Designing a minibinder against bacterial hemerythrin

This site on bacterial hemerythrin poses a problem of mixed chemistry. Nonpolar side chains, including Phe, Met and Leu, lie beside several lysines and a glycine-containing turn. Covering nonpolar surface is generally favorable, but burying a charge or backbone amide without a partner is costly, and a binder here faces both situations.

Target sequence: MPNLEWSDNLKVNISAIDTQHQKLVELVNKLFDAMKIGKGKSVTGDILKELADYTVYHFETEESLMEKYNYPDSDHHILAHKNLVDQVLAFQRKFAKGEITVTLELFKFLNNWLIDHIVVVDKKFGTFLKTKNVK

Starting design, 84 residues: PSPEEILERLRRLLGEGGRDVEALRRTFRAILALSPRDFARIADEVRPVVFDFLGRGYSLPPENERLLGMVIDRLEDYQEAKDQ

Predicted complex (target, then binder):
Amino acid sequence: MPNLEWSDNLKVNISAIDTQHQKLVELVNKLFDAMKIGKGKSVTGDILKELADYTVYHFETEESLMEKYNYPDSDHHILAHKNLVDQVLAFQRKFAKGEITVTLELFKFLNNWLIDHIVVVDKKFGTFLKTKNVK
Amino acid sequence: PSPEEILERLRRLLGEGGRDVEALRRTFRAILALSPRDFARIADEVRPVVFDFLGRGYSLPPENERLLGMVIDRLEDYQEAKDQ
């Protein structure tokens, strides 16, 4: 069965944000596909690096828009971003220590975070941006 | 129980969504307790069962989640040794 498909359920309909969310979907699927063939550990380090880069870029984009348009829920959204960064750093430390289950933990985290947190939180932000005619 | 019986239990338990928490825990522990030789008999069949389950958006209690991670790690070690 496929892991995660890019679909309308994941879209917030803000072009730059949707493009960045597509990158996260690609990372989750890359990890899962490697795990299926016994190479999860060998790609985890690269995926963690790409995820760290993604979080910096993605959050800078969204936080700049929040400031520009005075998003009322910006403090709560920024806290959610900080929590994601902390988790990515924690996974990087676990990976450097060689912890056995880090690959599955990362997969579960990414899969759940995308579905249950980033899409909901970012969809709310995207709806707000639409009221400001951001495309 | 033989490796093949353990595999058949795993297929049933994960096919049912892992809802029988205690049976699944015992089955994961049995897989982890197999000798390398006995594990090798079923590893290539355990792998698709596990990854089909993962692909369905599973939910497990923390102990079973941890044991699943250990089974996956054992599968990776087996594959690495086999590829040498």

The binder meets the target mainly through helices 3 and 4. At the outset, its Phe51, Leu54, Leu68 and Ile72 lie against the nonpolar patch around target Phe32 and Leu104, while its Asp73, Glu76 and Asp77 face target Lys41. All structures and outcomes here are computed, and none has been checked by experiment. Each mutant alters the binder at several positions and is compared with the current lead, initially the starting design.

1. The Arg47Leu, Arg66Ile, Glu76Phe mutant shows much poorer predicted binding. No reliable bound arrangement emerges. Both arginines only graze the target, whereas Glu76 hydrogen-bonds to the backbone of target Gly40 and Lys41. Phenylalanine cannot accept those bonds, which is one plausible cause.

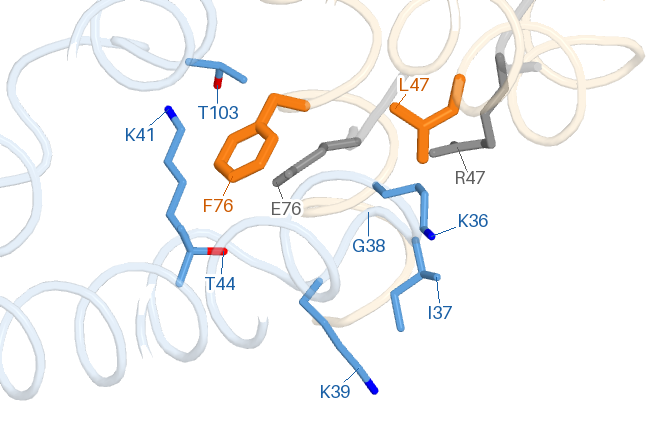
Glu76Phe and Arg47Leu near target Lys36, Gly38 and Lys41, with old side chains gray, new ones orange and target residues blue. Only one of the repeated predictions is pictured each time, with dashes for its possible hydrogen bonds; a bond that most other predictions lack is treated as absent in the text.

2. What Phe51Ile, Gly55Ala and Glu76Asp produce is tighter predicted binding. Ile51 retains the contacts with target Phe32, Met35 and Lys36. Ala55 improves on glycine's glancing touch, resting against target Pro2 and forming a backbone hydrogen bond with Met1. The shorter Asp76 still bonds to the target's Lys41 backbone. Binder Arg47 and Met70 also gain contacts. The credit cannot be divided, and all three changes enter the new lead.

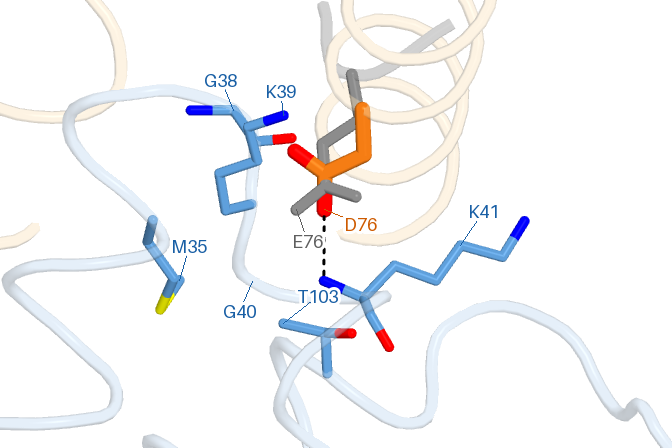
Glu76Asp beside target Gly38, Gly40 and Lys41.

3. Owing to Asp73Gly, Asp76Ile and Asp83Arg, the modelled complex weakens sharply. Its geometry becomes uncertain. In the lead, Asp73 and Asp76 bond to the backbone of target Thr101 and Lys41, respectively, and Asp83 pairs with target Lys39. Removing these carboxylates and adding a positive charge probably suits the lysine-rich surface badly.

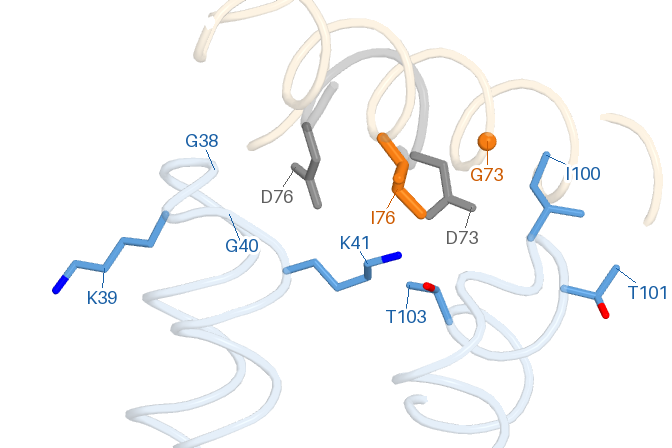
Asp76Ile and Asp73Gly with target Gly38, Lys41 and Thr101.

4. The Ile51Val, Tyr58His, Met70Gln mutant shows poorer predicted binding. Valine, one carbon smaller, no longer reaches target Met35, and binder Leu54 loses target Phe32. Position 58 stays marginal, and Gln70 still meets target Ile100. Thinner nonpolar coverage may explain the decline.

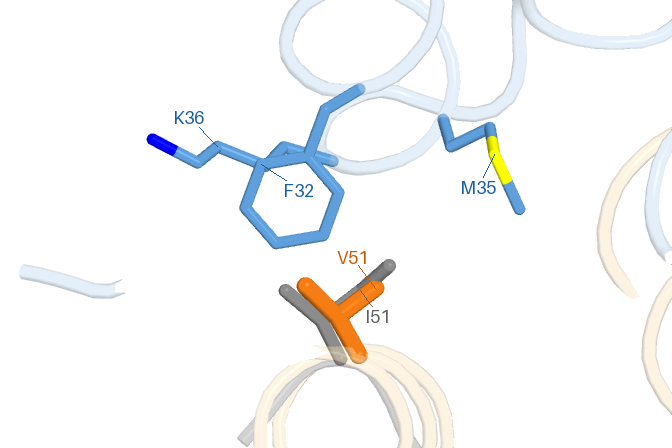
Ile51Val facing target Phe32, Met35 and Lys36.

5. With Arg47Lys, Ile51Met and Asp73Leu, the computed result is far weaker binding. Met51 keeps isoleucine's partners, but Lys47 only brushes target Ile37 and Gly38, where arginine lies snugly. Leu73 trades the hydrogen bond to target Thr101 for contact with Lys41 and Ile100, perhaps a poor exchange. Binder Leu54, Ala55 and Met70 also lose partners, although Ala55 gains target Phe32.

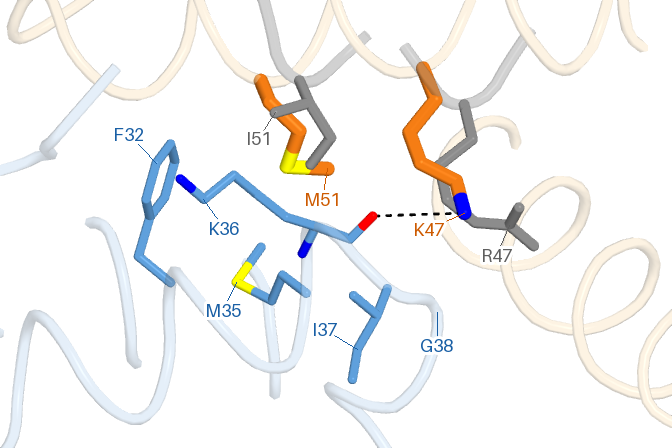
Ile51Met and Arg47Lys along the target from Phe32 to Gly38.

6. Owing to Arg47Lys, Ile72Val and Asp83Ser, the predicted complex is greatly weakened. With no dependable model, we must reason from the lead. Lysine lacks arginine's flat guanidinium group, valine shortens the reach toward target Leu104, and serine cannot form the salt bridge to target Lys39.

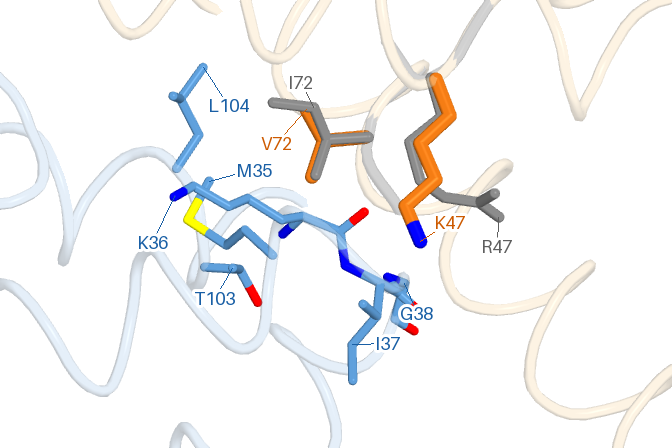
Arg47Lys and Ile72Val, overlaid on the lead's pose, near target Ile37, Gly38 and Leu104.

7. The Ile51Val, Arg66Ile, Asp77Tyr mutant shows far poorer predicted binding. The binder cannot be placed with certainty. Val51 is compatible with a defined complex in mutant 4, so suspicion extends to its companions, particularly Tyr77, which removes the charge paired with target Lys41.

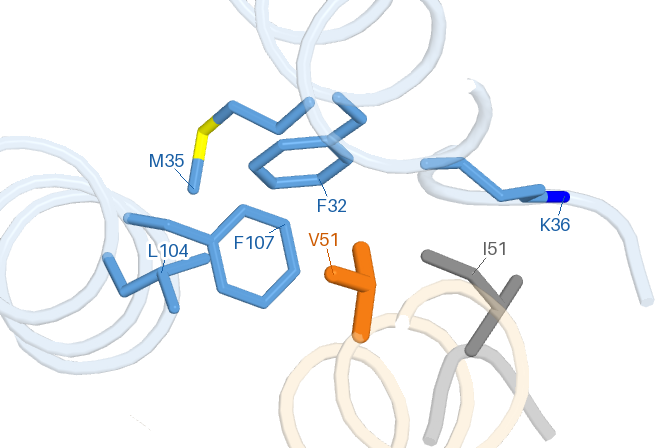
Ile51Val among target Phe32, Met35 and Lys36.

8. What Glu65Asp, Met70Gln and Ile72Val yield is weaker modelled binding. Asp65 preserves the salt bridge to target Lys108 but loses glutamate's snug fit against it. Gln70 stays on target Ile100, while Val72 falls away from Leu104 and binder Leu54 from Phe32. Keeping the charge pair appears insufficient when the surrounding fit loosens.

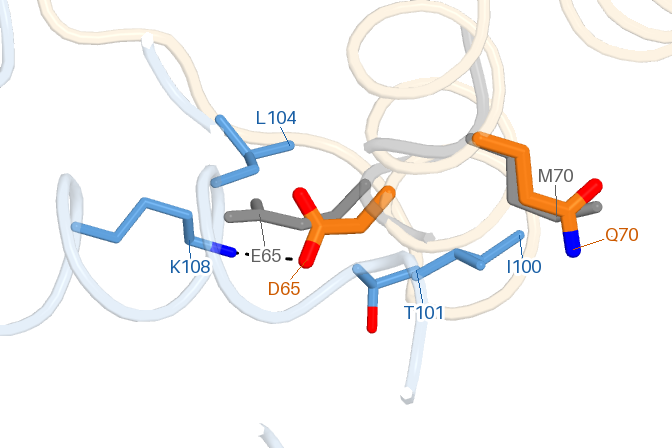
Glu65Asp and Met70Gln near target Lys108 and Ile100.

9. Under Arg47Leu, Leu54Glu and Ile72Leu, the computed complex weakens severely. No trustworthy structure results. Leu54 normally lies against target Phe32 and Leu104, where a carboxylate would shed water without finding a partner. That is a likely penalty, though the changes facing target Ile37 and Leu104 at positions 47 and 72 may add to it.

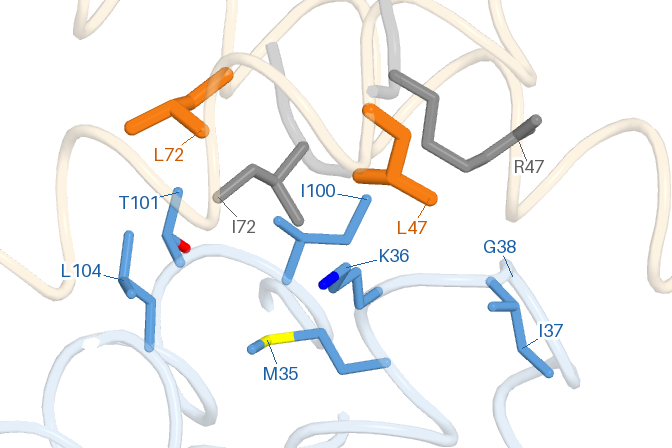
Arg47Leu and Ile72Leu with target Ile37, Gly38 and Leu104.

10. The Arg47Lys, Ala55Gly, Glu65Met mutant shows a large drop in predicted binding. Its placement is unresolved. Glycine removes the methyl group beside target Pro2 and generally destabilizes helices, while methionine cannot pair with target Lys108. Lys47 again replaces the arginine lying against target Ile37 and Gly38.

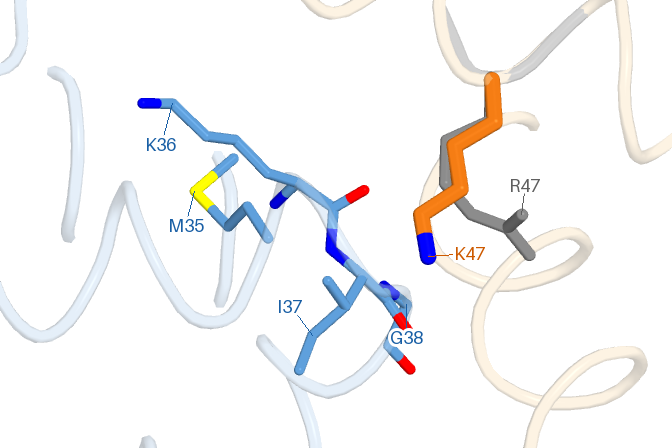
Arg47Lys, superimposed on the lead's pose, beside target Lys36, Ile37 and Gly38.

11. Ile51Phe, Tyr58Phe and Ile72Val together produce much weaker predicted binding. Phe51 meets the same residues as isoleucine, and Phe58 settles against target Leu104 and Lys108. However, Val72 loses target Leu104, and Leu54 loses Phe32. Binder Arg47 trades target Ile37 and Gly38 for a bond to the Met35 backbone, and Ala55 gains target Phe32. These mixed shifts do not readily explain so large a decline.

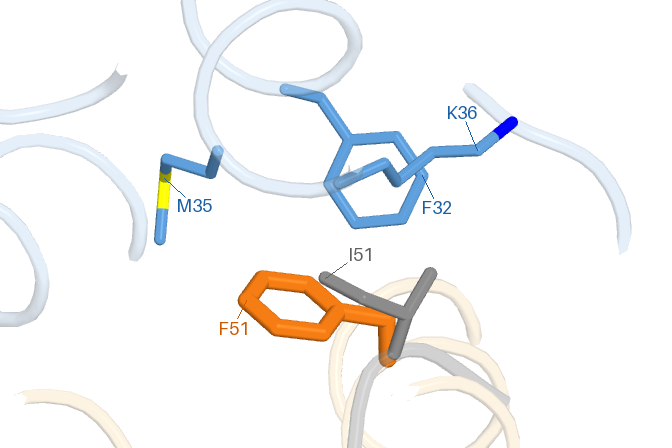
Ile51Phe against target Phe32, Met35 and Lys36.

12. Owing to Ile51Trp, Arg66Asn and Asp73Asn, the modelled complex weakens. Tryptophan extends its reach to target Pro2 and Phe107, while binder Leu54 shifts from Phe32 to Phe107. Asn66 remains peripheral, and neutral Asn73 bonds to target Lys41 instead of the Thr101 backbone. Wider contact is no guarantee of a better prediction.

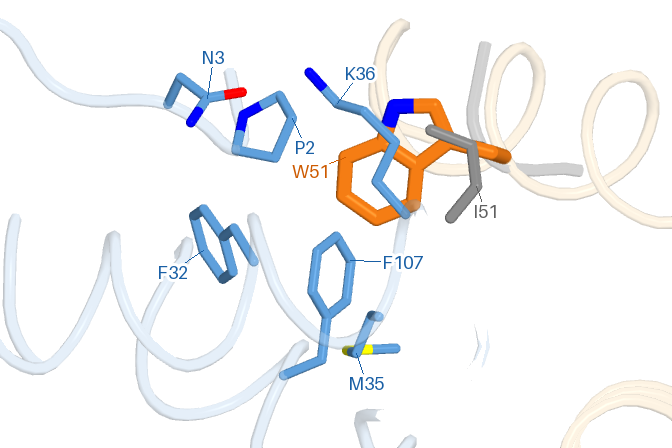
Ile51Trp amid target Pro2, Phe32, Met35 and Phe107.

13. The Ala55Pro, Asp76Asn, Asp77Ser mutant shows poorer computed binding. Proline, which has no backbone NH, exchanges target Met1 and Pro2 for Asn3 and Phe32. Asn76 touches target Lys41 but loses the bond to its backbone, and Ser77 gives up the salt bridge. Neutralizing both acids plausibly loosens this edge.

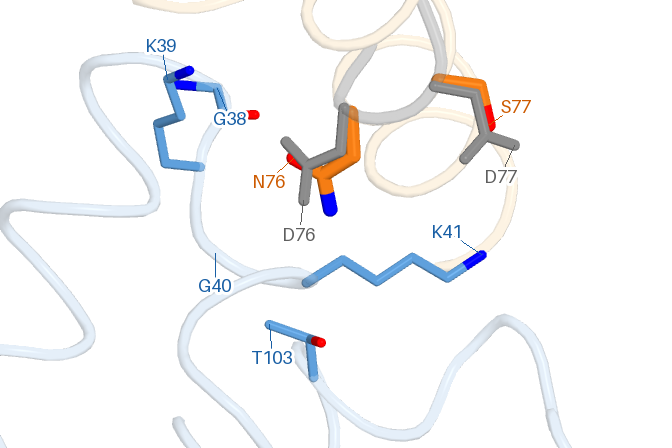
Asp76Asn and Asp77Ser near target Gly38, Gly40 and Lys41.

14. What Arg47Tyr, Ile51Leu and Met70Ser produce is far weaker predicted binding. No convincing complex forms in the model. Serine offers target Ile100 little nonpolar surface, leucine presents different branching to target Met35, and tyrosine replaces a flexible cation with a rigid ring. Any of these could contribute.

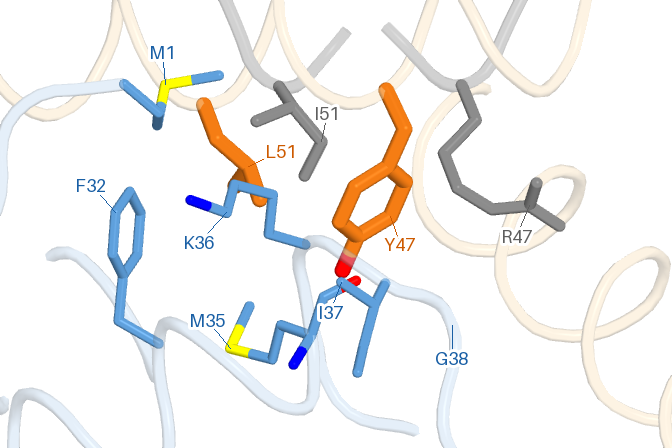
Ile51Leu and Arg47Tyr near target Phe32, Met35 and Ile37.

15. With Glu65Leu, Ile72Tyr and Asp76Phe, the predicted complex weakens drastically. The binding mode is left undefined. The side chains that pair with target Lys108 and bond to the Lys41 backbone both become hydrocarbons, and tyrosine may crowd target Leu104.

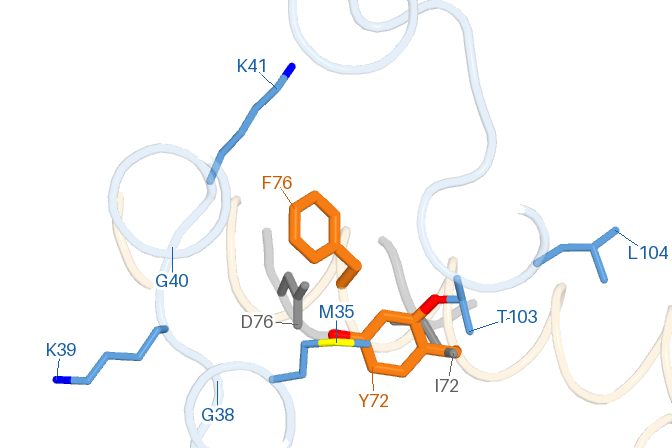
Asp76Phe and Ile72Tyr with target Gly38, Lys41 and Leu104.

16. The Leu54Ile, Asp73Trp, Asp83Pro mutant shows poorer predicted binding. Ile54 keeps target Leu104 but swaps Phe32 for Phe107. Trp73 leans on target Lys41 and Ile100 in place of the Thr101 hydrogen bond, and Pro83 abandons target Lys39. The new contacts seemingly fail to repay the polar losses.

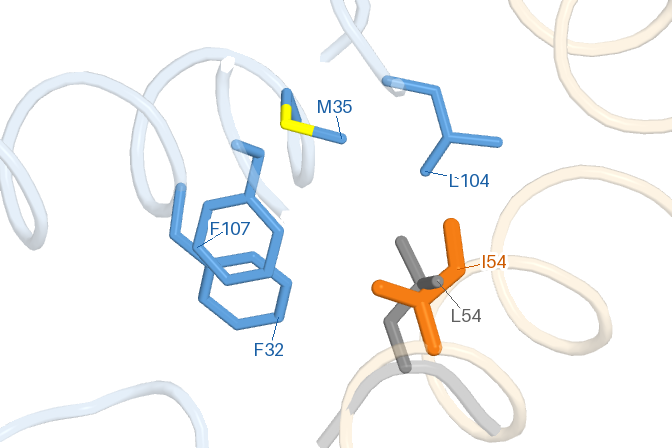
Leu54Ile among target Phe32, Leu104 and Phe107.

17. From Arg47Lys, Leu54Glu and Glu65Gln comes much weaker modelled binding. There is no credible bound structure to inspect. As in mutant 9, a charge replaces the leucine facing target Phe32 and Leu104, although position 47 changes in both cases. Glutamine also forfeits the salt bridge to target Lys108.

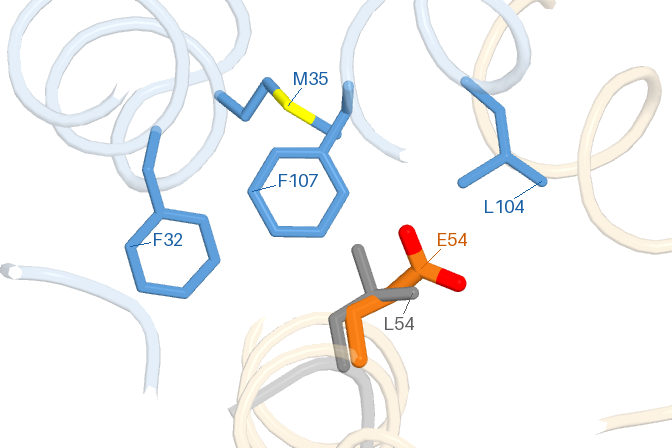
Leu54Glu, laid onto the lead's pose, near target Phe32, Leu104 and Phe107.

18. Owing to Pro36Asp, Ala55Ser and Arg66His, the predicted complex strengthens. Ser55 lacks the backbone bond to target Met1 but contacts both Pro2 and Phe32. His66 rests against target Ile100, whereas arginine only skims Thr101, and binder Ile72 gains target Met35. Position 36 makes no lasting contact either way, so any effect is presumably indirect. Fuller coverage of the patch may explain the gain, and all three changes are kept.

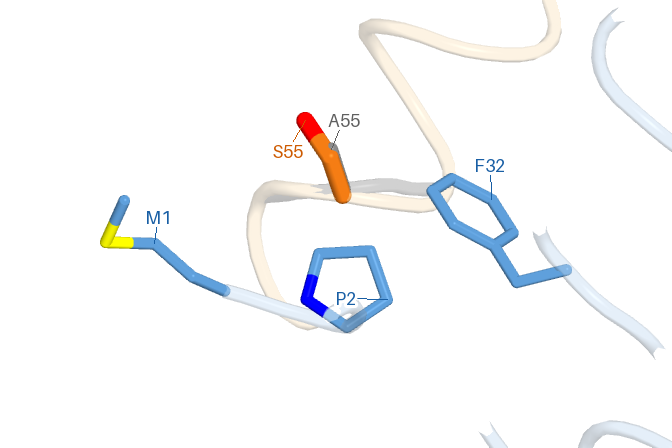
Ala55Ser beside target Met1, Pro2 and Phe32.

Mutant 18 is the best design overall, with a confidently modelled interface and far better predicted binding than the start. It carries Pro36Asp, Phe51Ile, Gly55Ser, Arg66His and Glu76Asp.

Final design: PSPEEILERLRRLLGEGGRDVEALRRTFRAILALSDRDFARIADEVRPVVIDFLSRGYSLPPENEHLLGMVIDRLDDYQEAKDQ

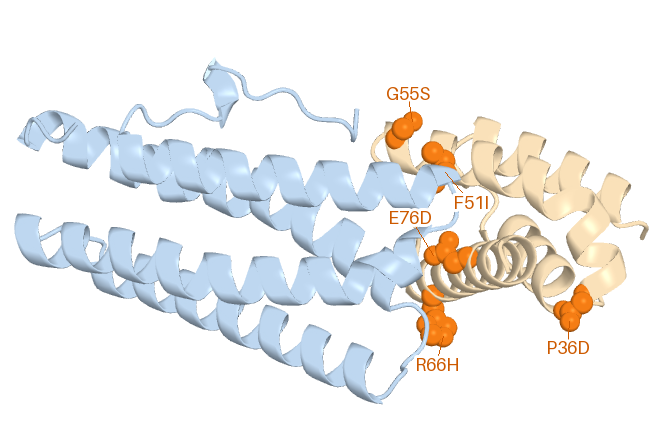
The final complex, with the target pale blue, the binder pale orange and side chains that differ from the start as orange spheres.

What does this target want? Since no change is tested alone, each preference is an inference. The predictions favor a nonpolar center of medium-sized side chains: binder Ile51, Leu54, Leu68 and Ile72 covering target Phe32, Met35, Leu104 and Phe107. Around it, they favor a small Ala or Ser at 55 beside target Pro2, His66 and Met70 against target Ile100, and Arg47 along target Ile37 and Gly38.

They also favor an acidic rim. Binder Glu65, Asp77 and Asp83 pair with target Lys108, Lys41 and Lys39, respectively, while Asp73 and Asp76 bond to the target backbone at Thr101 and at Gly40 and Lys41. The changes to avoid, judging by the mutants that contain them, are a charge at 54, a smaller or bulkier residue at 51 or 72, any tested replacement of Arg47, and neutral or positive side chains in place of the rim's carboxylates.